# Side-chain requirements of a minibinder against a bacterial XRE-family regulator

The starting design is a 90-residue minibinder with four helices, directed at the helix-turn-helix domain of a bacterial XRE-family transcriptional regulator.

Target sequence: MDDIALYEAAKAADDGNRIPAEVLYATLDGAHRIKAWRNYRKLTLQALADSAGISKAFLSQIENGKRTGTIAVLSALARALDVPVDLLAE

Starting design: MSRRRRKKRRILRELYKIIKELVKGDPELEALFERFHSEELSIEQLIIELIEVLGEALPILIARYGKDSPKTRKLREEPDEAREEFRESL

In silico complex, binder last:
């Protein structure tokens, strides 16, 4: 089977989600996915927390893995980061 | 996360780990790896691009260290192995 067939099969399997390579690499290096997206969007912790309507301390705990955000909190963060919530939920 | 997406993420993690160690401290190899840093790609596209990086790195390693160096030997089979695993994930 040649590389052209592999490329076409990969295109057919593509679900349309796009993730910046920078974000994927950061998560593979151990960063929390919300932190990886925040850094990609060039937002401070305070700016993202404000935009999502949560405290800076709470966001810090989520990004450090000490707390799990509710669906409502994750949805607010997804809107603030301008990404589908599926990419923040695991 | 679907079984196929988990497998693709595992493949990506292995490629990233190999490439990150390979390019460490080498500006020419680092440039090959960093050319996608800001691009938004599907996981399938990123896997393909990282396999291409491995293939492009091999002649550079041969020219720099010889075909029998530890770095060169380590990389010799990786692109084909990665292609095969990726094909199975589709």
């Amino acid at each position: 089977m040649d590389d052209i067939a592999l490329y076409e099969a990969a295109k057919a399997a593509d679900d349309g989600n796009r993730i910046p390579a920078e974000v994927l690499y950061a998560t593979l290096d151990g960063a929390h996915r919300i932190k990886a997206w925040r850094n990609y969007r060039k937002l401070t912790l305070q700016a993202l927390a404000d935009s999502a309507g949560i405290s800076k301390a709470f966001l810090s705990q989520i990004e450090n893995g000490k707390r799990t955000g509710t669906i409502a909190v994750l949805s607010a963060l997804a809107r603030a980061l301008d990404v589908p919530v599926d990419l923040l939920a695991e | 996360m679907s079984r196929r997406r988990r497998k693709k993420r595992r493949i990506l993690r292995e490629l990233y780990k190999i490439i990150k160690e390979l390019v460490k401290g080498d500006p020419e190899l680092e440039a090959l790896f960093e050319r996608f840093h800001s691009e938004e790609l599907s996981i399938e596209q990123l896997i393909i691009e990282l396999i291409e990086v491995l293939g492009e790195a091999l002649p550079i390693l041969i020219a720099r260290y010889g075909k029998d160096s530890p770095k060169t030997r380590k990389l010799r089979e990786e692109p084909d192995e990665a292609r095969e695993e990726f094909r199975e994930s589709l």

The binder's first helix lies against target Y25, L28 and D29, using L12, R13, Y16 and K20. The loop after its second helix forms backbone hydrogen bonds with target I19, A21 and E22, while F33 and L46 flank target Y25. At the binder's C-terminus, R83, F86, R87 and L90 cover target L6, A9 and A10.

All structures and effects on binding described here come from computation, and none has been measured. Each trial mutates the best design so far, called the parent, and is compared with it. Residues belong to the binder unless identified as the target's.

## Trial 1

Y16V+H37D+E44Y ranks far lower than the parent, and the model cannot place it reliably. Valine lacks the ring with which Y16 spans target Y25 and L28, and the hydroxyl available to target D29. D37 also puts an acid where histidine meets target E22. Either could outweigh the relief of removing E44's charge from beside target D14.

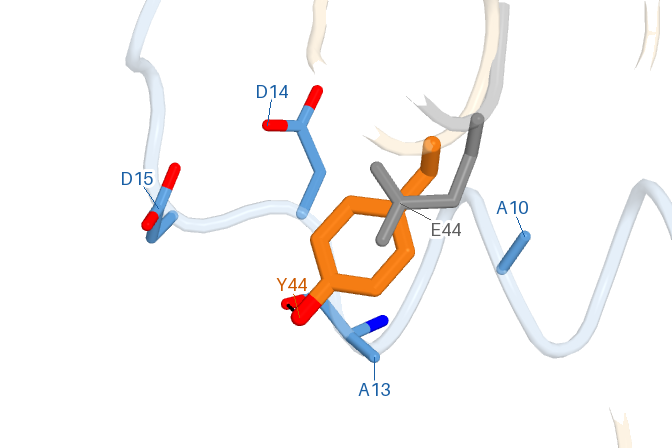
E44Y near target A10, A13 and D14, with the old side chain in gray, the new in orange and target residues in blue. Only one of the repeated predictions is pictured each time, with dashes for its possible hydrogen bonds; the text counts only contacts that most of the models share.

## Trial 2

L12K+K20L+E40A is much less likely to bind, by the model, and its position is unresolved. K12 introduces charge where leucine meets target L28, while L20 cannot keep the salt bridge to target D29. Alanine also forfeits E40's hydrogen bond to target Y40, so several losses may contribute.

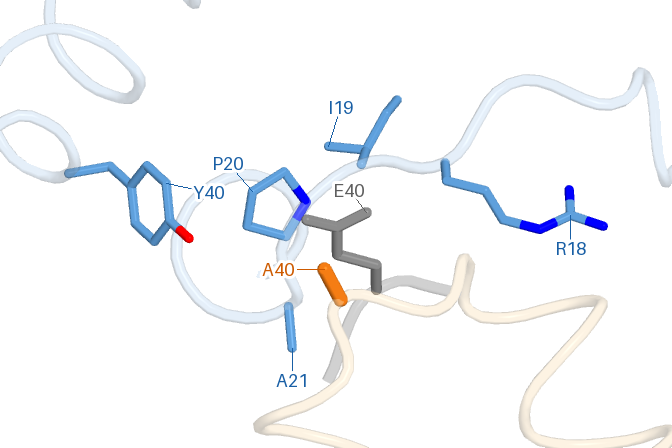
E40A beside target R18 to A21 and target Y40.

## Trial 3

E40D+E44D+R87E is predicted to impair binding and yields no dependable complex. The shorter D40 may not reach target Y40, and D44 retains the charge near target D14. R87E reverses a charge next to target L6, on an acidic stretch that plausibly disfavors another carboxylate.

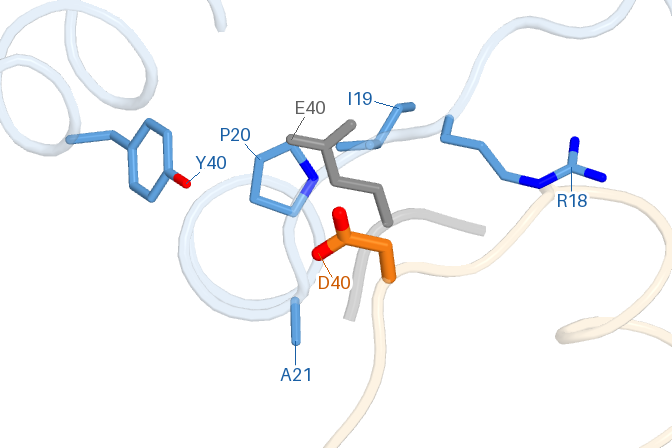
E40D with target R18 to A21 and target Y40.

## Trial 4

L12F+E44M+Q45E ranks far below the parent, with no settled placement. Phenylalanine may be too bulky for leucine's place against target L28. Methionine should suit target A10, and glutamate could complement target R18, which Q45 only grazes, but any such benefit is hidden in the combination.

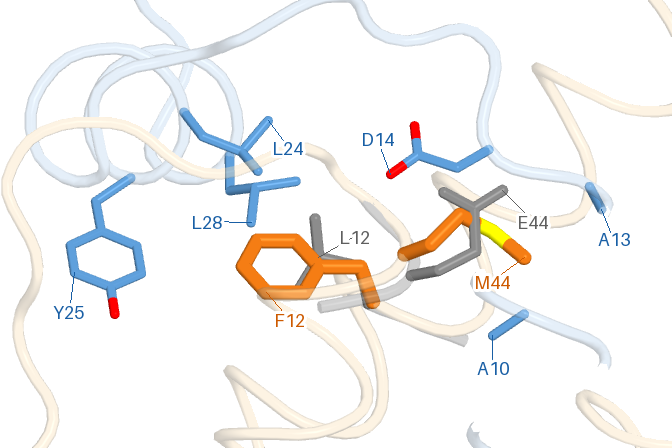
E44M and L12F with target A10, D14, Y25 and L28.

## Trial 5

With H37Y+R83Y+L90F, the design is less likely to bind, by the model, and its pose is uncertain. Tyrosine cannot reproduce R83's salt bridge to target D3. The larger rings may also fit poorly where H37 meets target E22 and L90 rests on target A9 and A10.

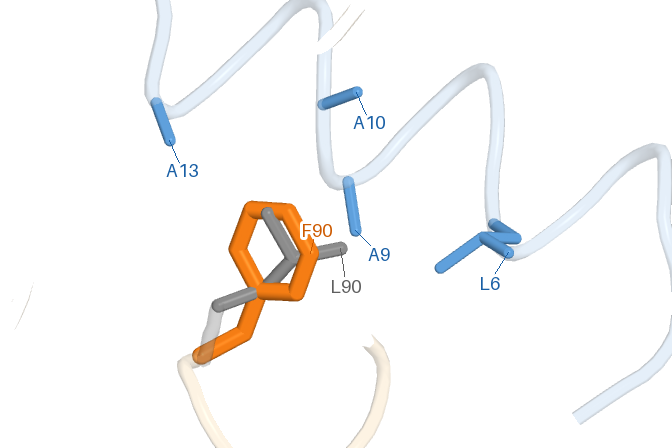
L90F beside target L6, A9, A10 and A13.

## Trial 6

L15A+H37Q+L41F is predicted to improve binding and becomes the parent. F41 keeps leucine's backbone hydrogen bond to target I19 and adds nonpolar contact with target A21 and L24. Q37 gives up histidine's contacts with target E22 to lie against target Y25 and hydrogen-bond to it. Position 15 makes no lasting target contact before or after.

Nearby, E40 leaves target P20 and Y40 for target R18, I43 meets target I19, and I48 reaches target Y7, while R13 loosens from target L28. Fuller coverage of the target's hydrophobic surface is a plausible cause of the gain, although no single mutation can be credited.

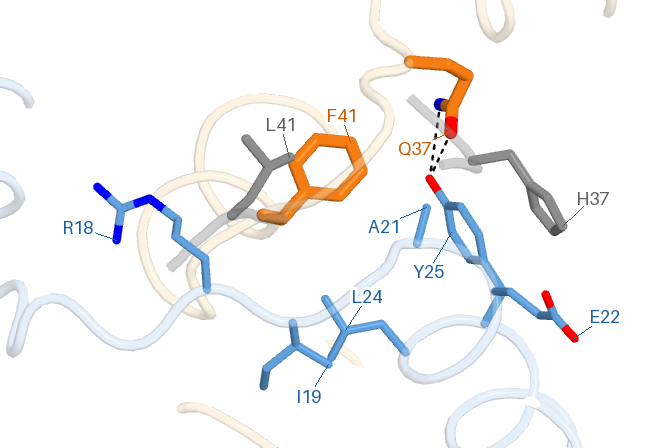
L41F and H37Q with target I19, A21, E22, L24 and Y25.

## Trial 7

Y16L+F41L+R87Y ranks far lower than the new parent and cannot be positioned with confidence. Reverting F41 presumably surrenders its contacts with target A21 and L24, and L16 cannot hydrogen-bond to target D29. Y87 also removes a positive charge from beside target M1 and L6.

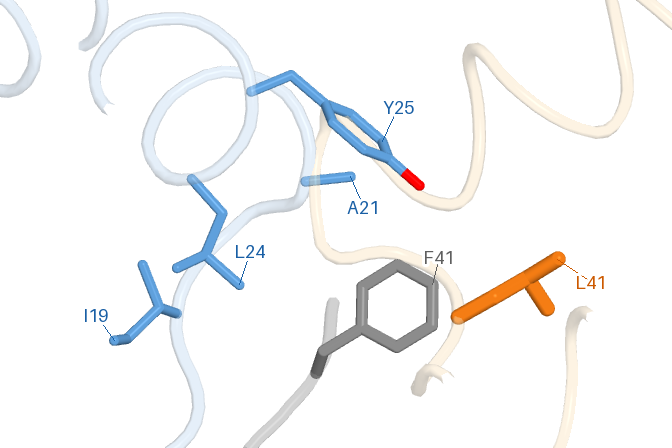
F41L, laid onto the parent's pose, with target I19, A21, L24 and Y25.

## Trial 8

R5E+L12Q+L90P is predicted to impair binding severely, leaving the arrangement of the chains in doubt. Glutamine makes the contact with target L28 polar, and proline lacks leucine's reach over target A9 and A10. E5 may also be repelled by target D86, which R5 only brushes.

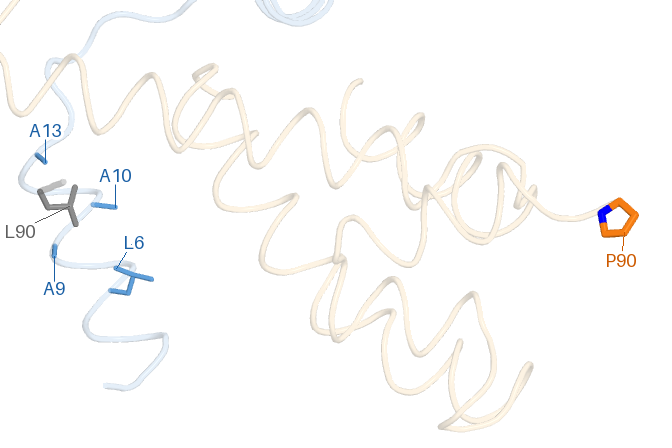
L90P, laid onto the parent's pose, near target L6, A9, A10 and A13.

## Trial 9

The model finds K20R+Q37L+Q45Y much less likely to bind and offers no trustworthy pose. Leucine cannot supply Q37's hydrogen bond to target Y25. Arginine preserves the charge facing target D29 but alters its geometry, and Y45 adds bulk near target R18. Their effects cannot be separated.

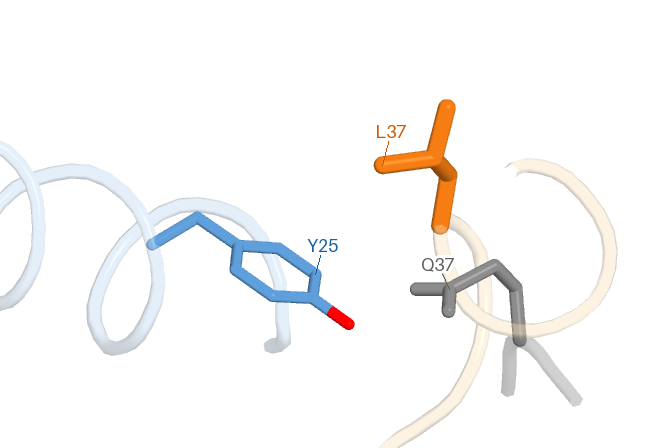
Q37L, laid onto the parent's pose, beside target Y25.

## Trial 10

E40T+L50F+S89A ranks lower. T40 contacts target I19 and P20 instead of target R18, whose charge glutamate complements. Positions 50 and 89 stay off the interface. Although F41 gains contact with target Y25, both Q37 and L46 lose theirs, suggesting that a less complete enclosure of this tyrosine is costly.

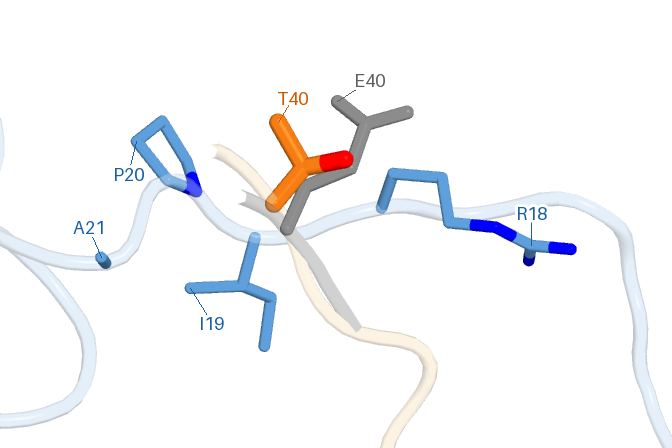
E40T alongside target R18, I19, P20 and A21.

## Trial 11

For K8M+Y16I+R87F, the prediction is greatly impaired binding, without a credible placement. K8 only skims target A13, so the other mutations are likelier causes. Isoleucine lacks Y16's ring and hydroxyl at target Y25, L28 and D29, and phenylalanine replaces the flexible, charged R87 against target M1 and L6.

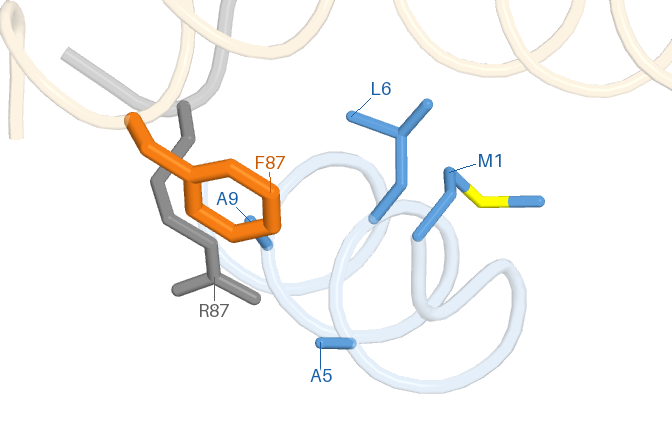
R87F with target M1, A5, L6 and A9.

## Trial 12

Y16R+E40D+R83K falls far in the ranking, and its pose is indeterminate. Arginine could pair with target D29 but may be a poor substitute for an aromatic ring against target Y25 and L28. The other mutations conserve charge while shortening the reach toward target R18 and D3, respectively.

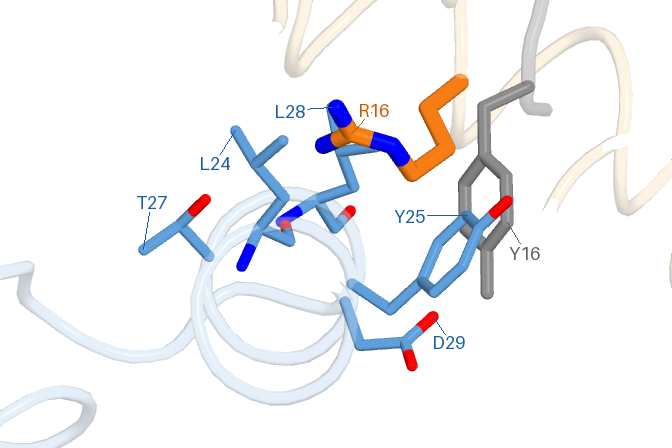
Y16R, laid onto the parent's pose, with target Y25, L28 and D29.

## Trial 13

F33T+I43V+L90R is far less likely to bind, by the model. T33 loses phenylalanine's contact with target Y25, V43 retains little of isoleucine's with target I19, and R90 shifts from target A10 toward A13 while keeping A9. Q37 also lets go of target Y25, and F41 of target L24. New contacts of S42 with target D14 and I48 with target L6 apparently cannot offset this erosion of the center.

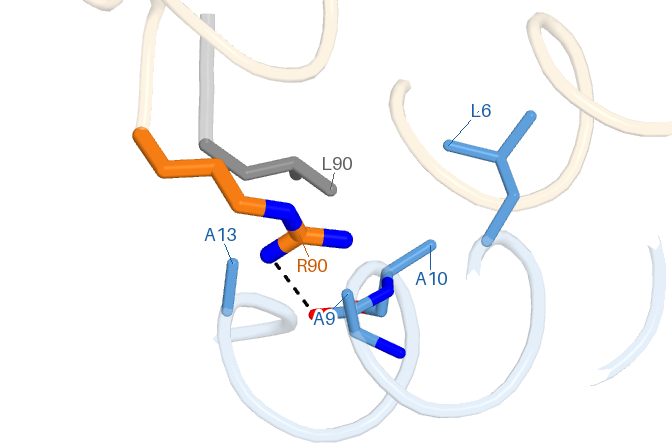
L90R against target L6, A9, A10 and A13.

## Trial 14

R13K+I43V+R83A leaves predicted binding essentially unchanged, and the parent is retained. Position 13 remains marginal at target L28. V43 only grazes target I19, and A83 loses the salt bridge to target D3 and most contact with target L6. These interactions therefore seem dispensable, which points to F33T or L90R as the main liability in trial 13.

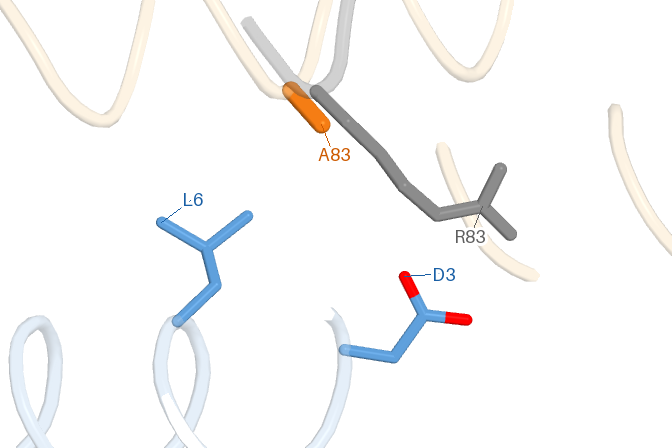
R83A near target D3 and L6.

## Trial 15

E40D+I48V+R83E ranks far lower, with no reliable binding geometry. D40 shortens the side chain lying along target R18, and V48 offers less surface to target Y7 and A10. E83 puts an acid beside target D3, which may cost more than simply removing the salt bridge. E40D has now appeared in three lower-ranked variants, though never alone.

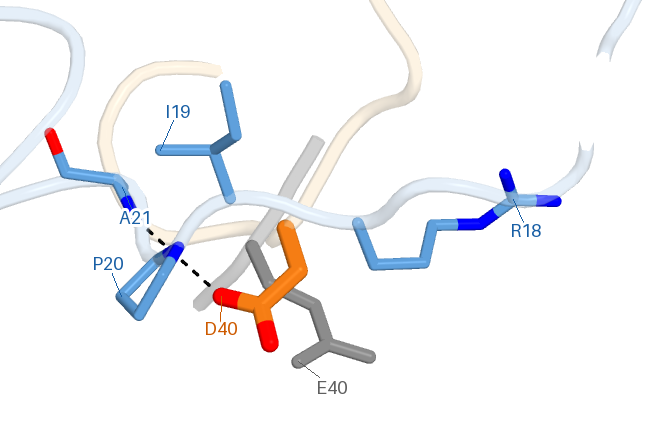
E40D with target R18, I19, P20 and A21.

## Trial 16

R13K+E39P+I48M is more likely to bind, by the model, and is carried forward. K13 remains peripheral, and M48 keeps contact with target Y7 while losing target A10. P39 preserves the backbone hydrogen bond to target A21. The contacts do not explain the gain, though proline may stiffen the loop in a suitable shape and removes an acid near target E22.

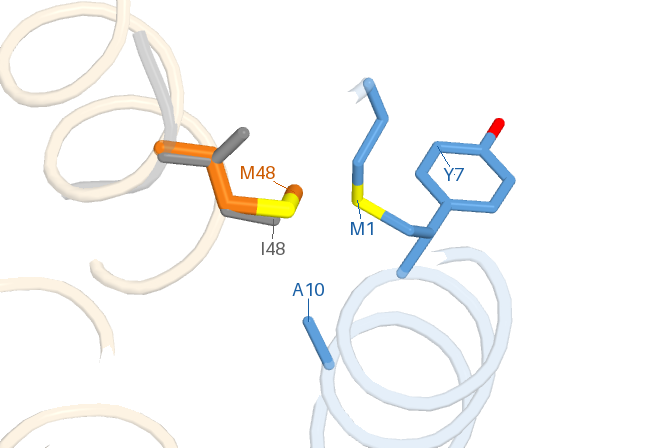
I48M with target M1, Y7 and A10.

## Trial 17

K8R+F33Y+D80N ranks about level with the parent and is not adopted. Y33 keeps the ring contact with target Y25 and adds a hydrogen bond, which brings no evident net benefit, perhaps because burying a hydroxyl has its own cost. Position 8 still only brushes target A13, and position 80 has no persistent target contact.

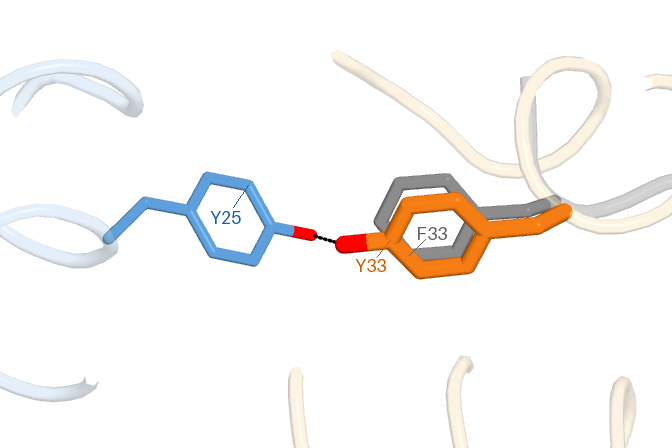
F33Y beside target Y25.

## The final design and what the target favors

The best design comes from trial 16 and carries R13K+L15A+H37Q+E39P+L41F+I48M. It ranks far higher than the start, and its interface is predicted with confidence.

Final design: MSRRRRKKRRILKEAYKIIKELVKGDPELEALFERFQSPEFSIEQLIMELIEVLGEALPILIARYGKDSPKTRKLREEPDEAREEFRESL

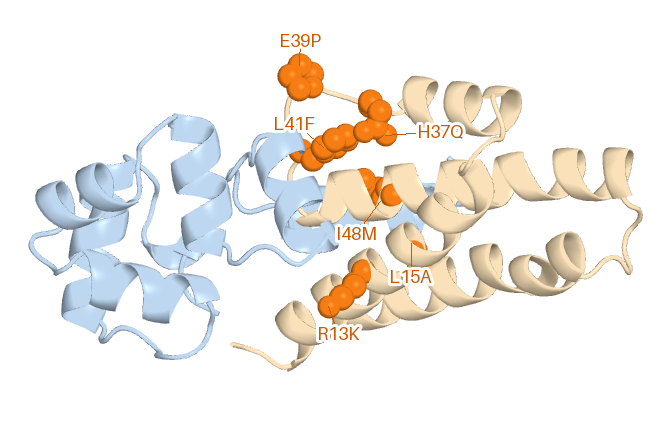
The whole final complex, with the target in pale blue, the binder in pale orange and side chains that differ from the start as orange spheres.

Because every trial combines mutations, preferences at individual positions remain inferences. The predictions favor enclosing target Y25 with tyrosine at 16, an aromatic ring at 33, glutamine at 37 and leucine at 46. Beside it, L12 covers target L28, while Y16 and K20 provide polar partners for target D29. In the loop, they favor P39 and F41 making backbone hydrogen bonds to target A21 and I19, with the F41 ring on target A21 and L24, and glutamate at 40 along target R18. The target's first helix suits the nonpolar surfaces of M48, F86 and L90, together with the long side chain of R87.

The predictions argue against replacing Y16 or L12, shortening E40, exchanging the ring at 33 for a small polar group, or adding acids near target D3. Position 90 seems best left as leucine. Modest changes at 8, 13 and 43 appear tolerated, as does loss of the R83 salt bridge, which the final model also lacks. E44 remains close to the like charge of target D14, but no variant replacing it ranks higher.